Side-chain edits to a minibinder against a blue copper domain protein

The surface covered by the binder was built mostly from loops of the target, a blue (type 1) copper domain protein from Bacillota. It presented proline, leucine, methionine and phenylalanine side chains among charged and polar groups, and neighbouring strands added further charged residues.

Target sequence: MIPRPVPAAPTRMAPAPRRRSACRLAAVLAAASLLAAGCTPRSWGPRTLTVAMTPDFAFQPRELAVKPGETVRIVLINRDDRLPHELRSGGRLGPDLRLAPGERREWQWTAPAEPGAIVFWCGMPGHRKNGMAGRVVVRASP

Starting sequence of the 85-residue minibinder: QEYLFYVEGAGTYLIKAKTLYDLQVAIYDIAKDLGYEYFTDYGYSNNTASFRKGKKKVLVDLDEKTVIVIDENGKEKTYSLKPNQ

Predicted structure:
Amino acid sequence: MIPRPVPAAPTRMAPAPRRRSACRLAAVLAAASLLAAGCTPRSWGPRTLTVAMTPDFAFQPRELAVKPGETVRIVLINRDDRLPHELRSGGRLGPDLRLAPGERREWQWTAPAEPGAIVFWCGMPGHRKNGMAGRVVVRASP
Amino acid sequence: QEYLFYVEGAGTYLIKAKTLYDLQVAIYDIAKDLGYEYFTDYGYSNNTASFRKGKKKVLVDLDEKTVIVIDENGKEKTYSLKPNQ
Repeated sequence: MIPRPVPAAPTRMAPAPRRRSACRLAAVLAAASLLAAGCTPRSWGPRTLTVAMTPDFAFQPRELAVKPGETVRIVLINRDDRLPHELRSGGRLGPDLRLAPGERREWQWTAPAEPGAIVFWCGMPGHRKNGMAGRVVVRASP
Repeated sequence: QEYLFYVEGAGTYLIKAKTLYDLQVAIYDIAKDLGYEYFTDYGYSNNTASFRKGKKKVLVDLDEKTVIVIDENGKEKTYSLKPNQ
């Protein structure tokens, strides 16, 4: 028996900024320019895609877009306080998961290099038949 | 809408539910209270809610409105979720 699932630890991409002293020193002398040019604090790491599962037999949003090869942090939230729901993709969006009522999970995921679509659905009985499905669209960069 | 949910060793439960969602909630709560675990049955119908407790299984077909009870010896019995049907 495989003893433990590896917990899907949320990837925390908040390293201490490497010596951004040049950015801060430049802020003293060219604060308006550097602030306008993007010397602002920002989230380190991949962008976050949040997907909710709801009592209406729905994923919100039903469609997400990513670029080929893009790494994102997926946050999956079960916003149904009574039923579990699942995110199933046949492993194409990471592990197939079942979330208890109110549960939240996070993981990093890297999109395929090829444009296309990845269908996902809820595997709870009857939920897909009642429209509980969505897709991640892998788009070539506009 | 009324439904009869039979669980071997526990008897029959009367469920009043107006929607599929409320029916599923009731079935899930009853099974969980009786110590059954929900499991995903990849080899069976996508419309079947599957629960197990040891070797015992309860399989609820939400389209046919039936319950298949499998005892610890693997013997299956089928019951209707609908009263008088």

Every structure described here, and every gain, loss or tie in binding, was estimated by computation rather than measured. Each mutant carried one edit to the baseline, meaning the best design up to that point, and was compared with it.

1. The A49G mutant was built from the starting design and was predicted to be the weaker binder. In the binder's third strand, A49 had rested its methyl group against target P125. Glycine has no side chain to offer the proline ring, and it also makes a strand more flexible. Either effect could have contributed, but the mutant could not be placed reliably on the target, so its contacts were unknown. Alanine was kept.

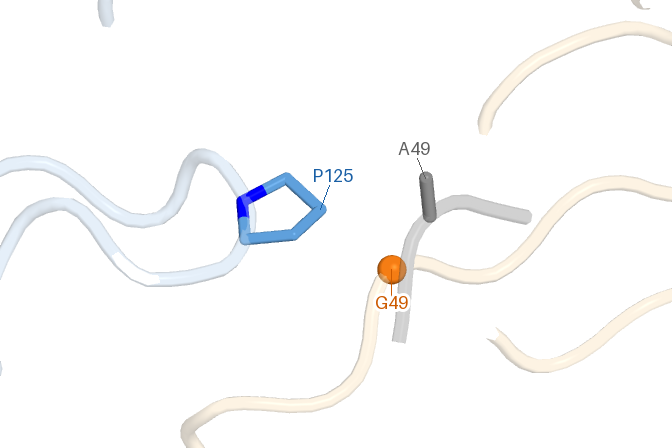
The A49G edit beside target P125, with the old side chain in gray, the new one in orange and the target in blue. Dashes in these pictures mark polar contacts in a single prediction; a bond that most other predictions lack is treated as absent in the text.

2. With V25Y, the modelled binder held the target far less firmly. V25, on the binder's first helix, had fitted against target R82 and L83, whereas the mutant gave no trustworthy bound arrangement. Tyrosine is much longer and broader than valine, and the likely explanation was that its ring could not fit where the helix lay close to this target loop. Valine stayed.

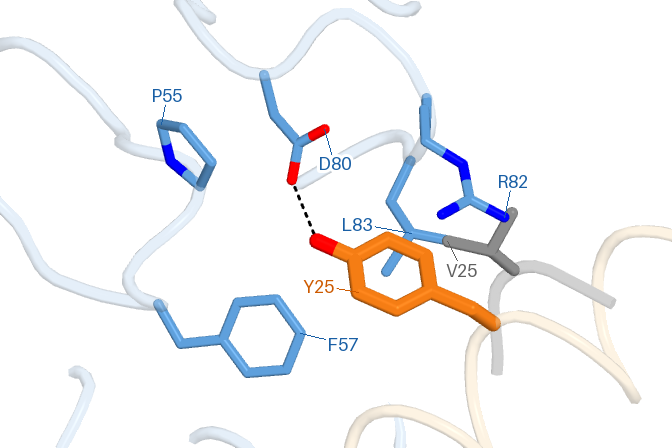
The V25Y edit with target P55, F57, D80, R82 and L83.

3. The Y42P mutant was expected to bind the target about as tightly as the baseline. Binder Y42, in a loop, had leaned on target R88. Proline made no lasting contact in its place, and binder Y38 also lost its contact with target P125. These losses carried no evident cost, which suggested that the contact with target R88 contributed little. With no gain either, the edit was not carried forward.

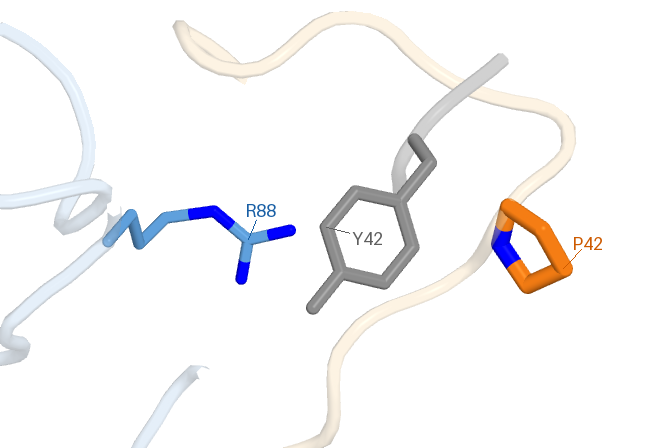
The Y42P edit beside target R88.

4. The binder bearing T40N was predicted to stick to the target about as well as the baseline. Binder loop residue T40 had only grazed target E86, R88 and R98, and asparagine grazed E86 and R88. One small polar side chain had replaced another without engaging these charged residues closely, which was consistent with the neutral result. Threonine remained.

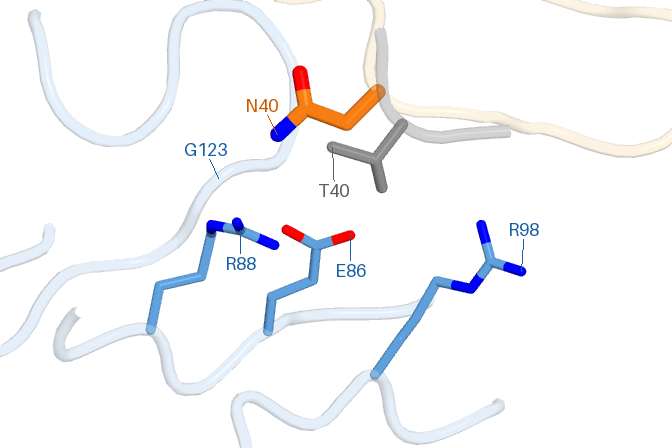
The T40N edit with target E86, R88, R98 and G123.

5. Following A10S, the target was computed to be bound about as well as by the baseline. Position 10 lay in the binder's second strand, where neither alanine nor serine made a persistent contact with the target. The added hydroxyl group thus had no partner across the interface, and the baseline was unchanged.

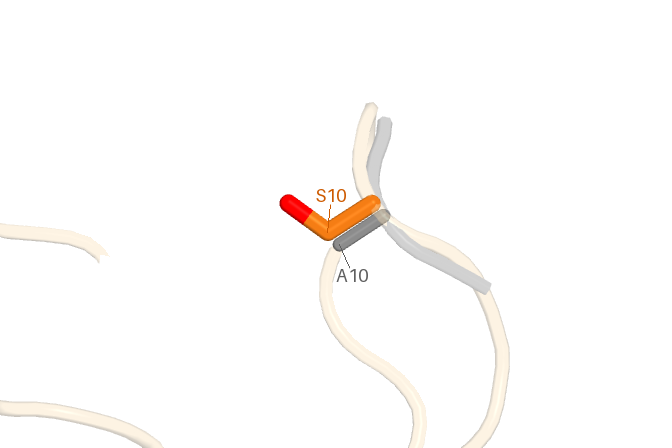
The A10S edit, with no target residue near enough to be drawn.

6. The predicted affinity of the T48G mutant, set against the baseline, came out behind. T48, in the binder's third strand, had only brushed target P125, and the mutant's position on the target was uncertain. So slight a contact seemed unlikely to explain the loss. Threonine branches at its β-carbon and favors an extended backbone, so glycine may have loosened the strand and the adjoining loop, which met target G126. The edit was discarded.

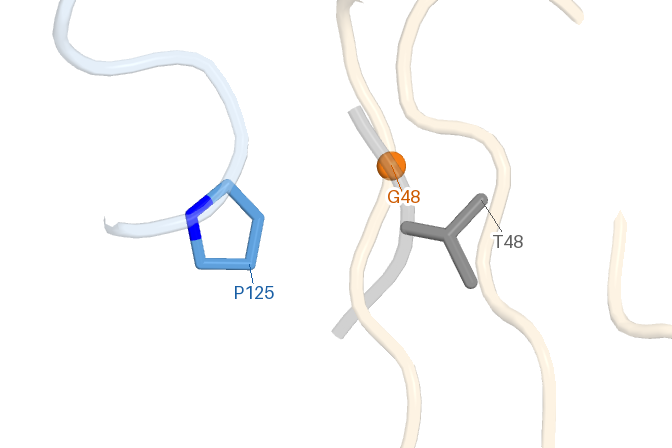
The T48G edit beside target P125.

7. The Y21W mutant, built from the same baseline, was by prediction much the weaker binder. On the binder's first helix, Y21 had nestled among target P55, F57, D80, R82 and L83 and formed a hydrogen bond to D80. No dependable complex was obtained with tryptophan. Its larger ring system lacks the tyrosine hydroxyl, so it probably matched neither the shape of this site nor the position of the aspartate. Tyrosine was retained.

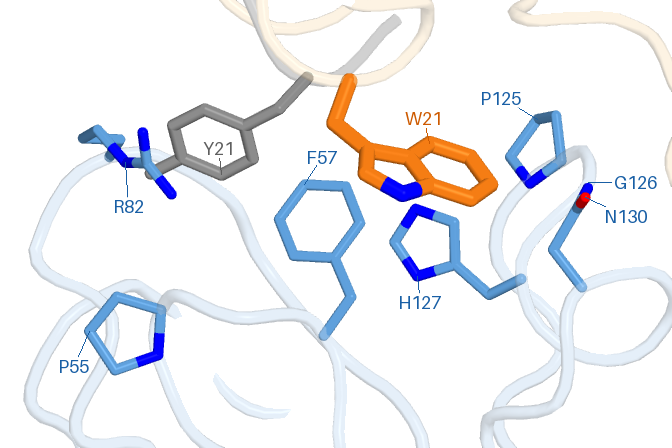
The Y21W edit with target P55, F57, R82, P125, G126, H127 and N130.

8. With N47D, the binder was predicted to hold the target more firmly. Binder loop residue N47 had formed a hydrogen bond to the backbone of target G126, whereas aspartate formed a salt bridge with target K129. The binder shifted on the target, parting binder Y21 from target R82 and binder L62 from target P125. Aspartate is nearly the same size as asparagine but negatively charged, and its pairing with lysine plausibly outweighed the lost contacts. This mutant became the baseline.

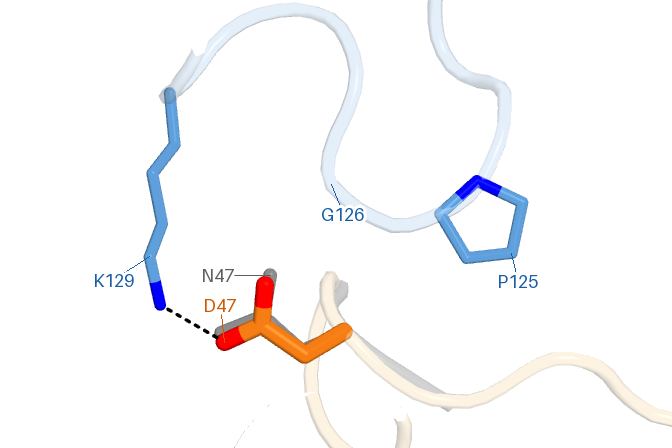
The N47D edit with target P125, G126 and K129, the old binder superimposed on the new pose.

9. The D33W mutant was expected to bind the target about as tightly as the new baseline. Although position 33 belonged to the binder's first helix, neither aspartate nor tryptophan kept up a contact with the target from there. A large hydrophobic side chain generally helps binding when it has a surface to lie against, and this one apparently found none. The edit was not adopted.

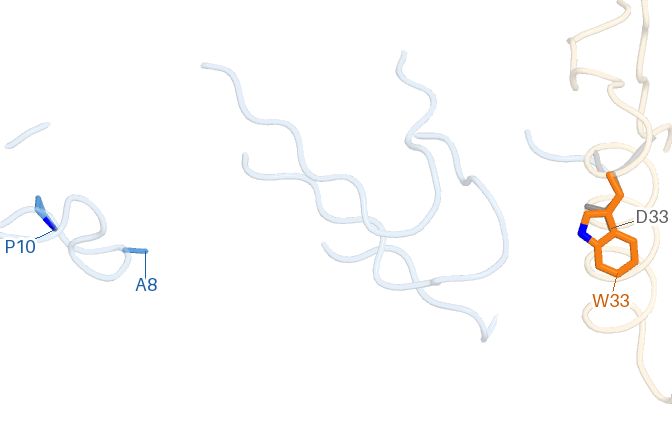
The D33W edit with target A8 and P10.

10. The binder bearing T12I stuck to the target less well than the baseline, according to the prediction. T12, in the binder's second strand, had made glancing contact with target P3, and isoleucine made no stable contact. Elsewhere, binder L62 regained target P125, while binder Y42 lost a hydrogen bond that it made to target R88 in the baseline. These scattered changes did not clearly explain the decline. Threonine was kept.

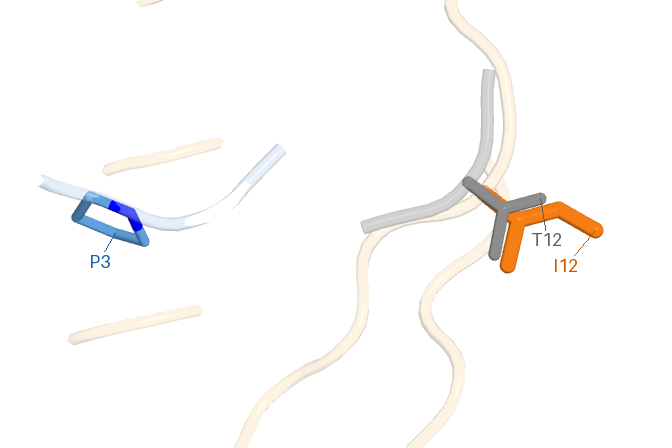
The T12I edit beside target P3.

11. Following T48L, the target was predicted to be bound less well than by the baseline. Leucine, like threonine, only skimmed target P125, but the backbone hydrogen bond between binder N46 and target G126 disappeared. Both a smaller and a larger residue had now fared worse at this strand position. Since neither glycine nor leucine is β-branched, a reasonable inference was that threonine helped to set the local backbone shape. It stayed in place.

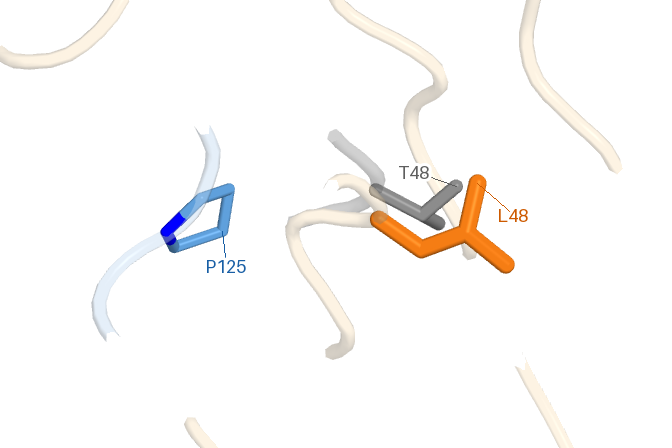
The T48L edit beside target P125.

12. The computed affinity of the Y28F mutant came out ahead of the baseline. On the binder's first helix, Y28 had lain against target L83 and P84. Phenylalanine kept both contacts and added target M124, although the hydrogen bond from binder Y42 to target R88 was lost. Leucine, proline and methionine make a nonpolar patch, and removing the hydroxyl probably let the ring settle against it without burying a polar group. The baseline now carried N47D and Y28F.

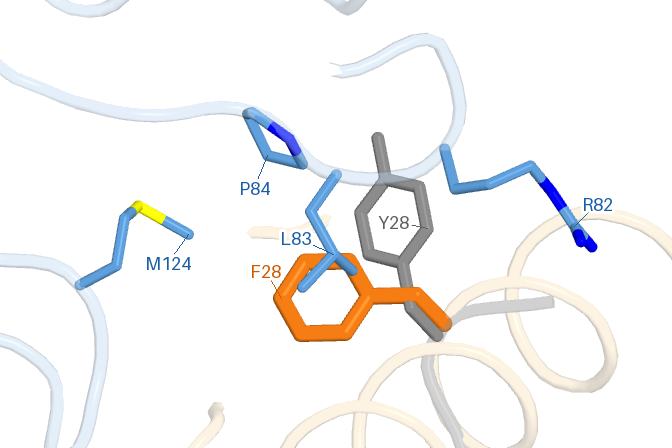
The Y28F edit with target R82, L83, P84 and M124.

13. The T40S mutant was built from this baseline and was the weaker binder in the prediction. By this stage binder T40 formed a hydrogen bond to target R98, a residue that serine only just reached. Serine retains the hydroxyl but lacks the methyl group, which may have helped to orient it. The earlier tolerance of asparagine was compatible with this reading, because that baseline had no such bond to lose. Threonine was retained.

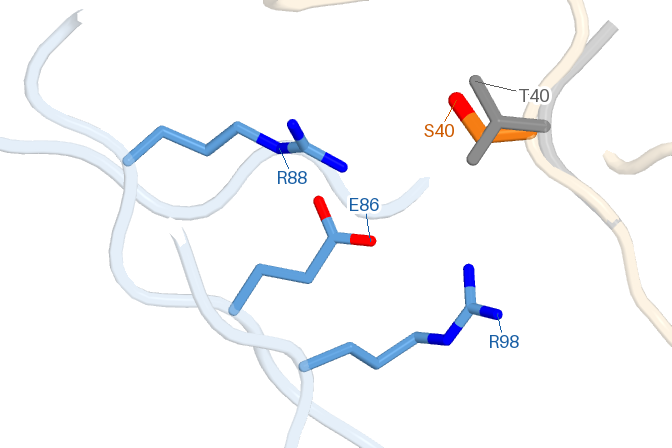
The T40S edit with target E86, R88 and R98.

14. With F28L, the modelled binder held the target much less firmly. Binder F28 had covered target L83, P84 and M124, whereas leucine managed only a light touch on P84. Binder D29 lost its salt bridge to target R82, binder T40 its hydrogen bond to target R98, and binder D47 its close packing with target K129. New contacts from binder Y21 and D22 to target R82 evidently did not compensate. The patch appeared to need the reach and flat face of an aromatic ring as well as nonpolar character, and phenylalanine stayed.

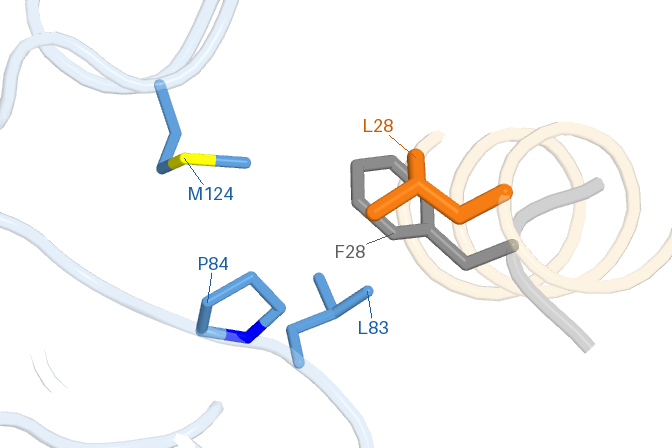
The F28L edit with target L83, P84 and M124.

15. The Y38E mutant was expected to bind the target far more weakly than the baseline. From a binder loop, Y38 had lain across target R98, M124 and P125. Glutamate formed a salt bridge with the arginine but left the two nonpolar residues. The binder also moved, bringing its L62 against target P125 and loosening the packing of its D47 with target K129. A charge pair was apparently a poor substitute for a ring that spanned this mixed surface, and the edit was dropped.

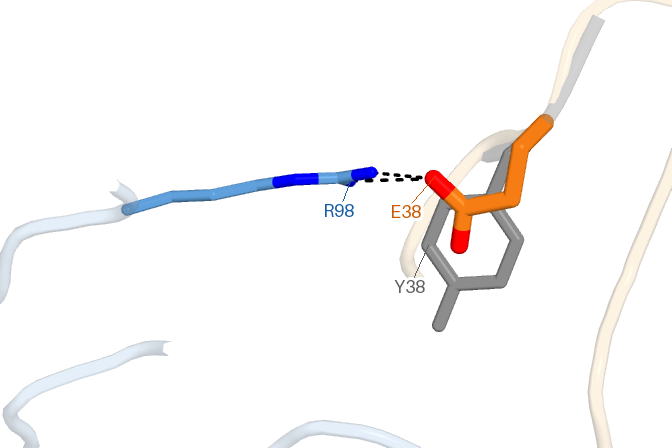
The Y38E edit beside target R98, the old binder superimposed on the new pose.

16. The binder bearing L62Y was predicted to stick to the target better than the baseline. Binder loop residue L62 had been at the very edge of contact with target P125. Tyrosine sat against that proline, with an accompanying shift in the binder's position. Aromatic rings often associate favorably with proline, and the longer side chain probably closed a gap that leucine had left. L62Y joined N47D and Y28F in the baseline.

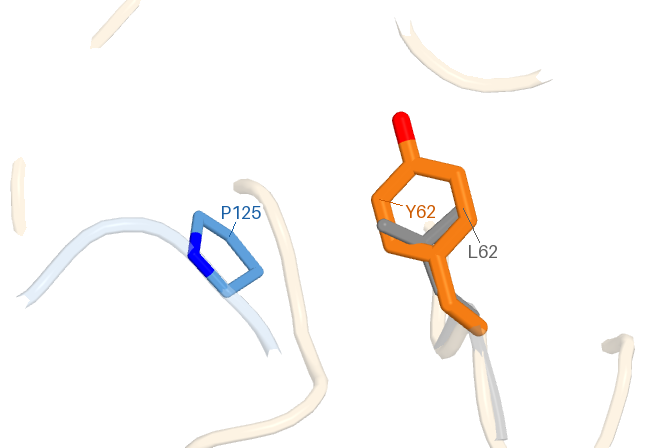
The L62Y edit beside target P125, the old binder superimposed on the new pose.

17. Following Y21W, now made in the updated baseline, the target was computed to be bound far less well. Binder Y21 had contacted target P55, F57, D80 and L83, with a hydrogen bond to D80. Tryptophan kept only F57 of these and lay instead against target H127 and N130. The binder shifted, and its L20 lost target F57, its Q24 lost target L83, and its D29 lost the salt bridge to target R82. Together with mutant 7, this suggested that tryptophan did not fit the tyrosine's site in either background. The edit was rejected.

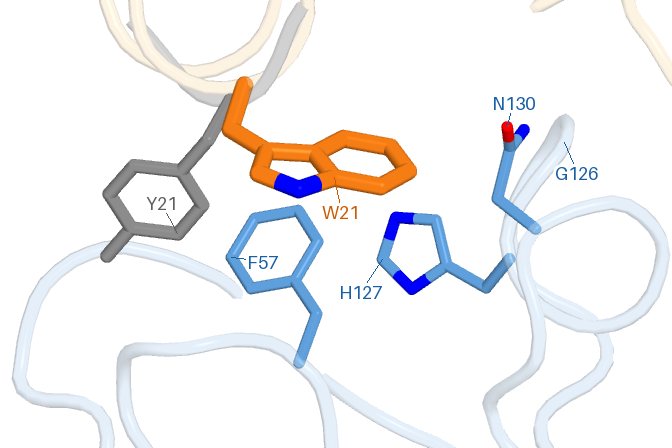
The Y21W edit with target F57, G126, H127 and N130, the old binder superimposed on the new pose.

The best design was mutant 16, which combined N47D, Y28F and L62Y and was predicted to bind far better than the starting design. Its interface was modelled with confidence.

Final sequence: QEYLFYVEGAGTYLIKAKTLYDLQVAIFDIAKDLGYEYFTDYGYSNDTASFRKGKKKVLVDYDEKTVIVIDENGKEKTYSLKPNQ

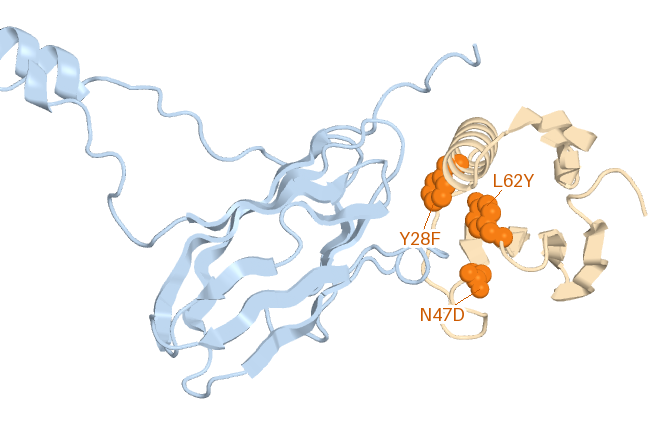
The whole final complex, with the target in pale blue, the binder in pale orange and the side chains that differ from the start as orange spheres.

The predictions favored a binder that laid its first helix along the target's loops with closely fitted side chains. Binder position 21 called for tyrosine, which fitted among target P55, F57 and L83 while hydrogen bonding to D80. Position 25 suited a compact valine against target R82 and L83, and position 28 suited phenylalanine over target L83, P84 and M124. Binder L20, Q24 and D29 completed this face, with Q24 hydrogen bonding to target H127 and the backbone of P125, although none of the three was tested by an edit.

Beyond the helix, the predictions favored surrounding target P125 with tyrosines at binder positions 38 and 62 and alanine at 49. They also favored aspartate at binder position 47, which joined binder D63 in pairing with target K129, and threonine at 40 to hydrogen bond with target R98. Threonine was preferred at binder position 48, perhaps because it supported the backbone bond from binder N46 to target G126.

The changes to avoid, by the same predictions, were added bulk at binder positions 21 and 25, loss of the aromatic ring at 28 or 38, and glycine in the third strand. Leucine at 48, serine at 40 and, for unclear reasons, isoleucine at 12 were also disfavored, while the edits tried at 10, 33 and 42 made little difference.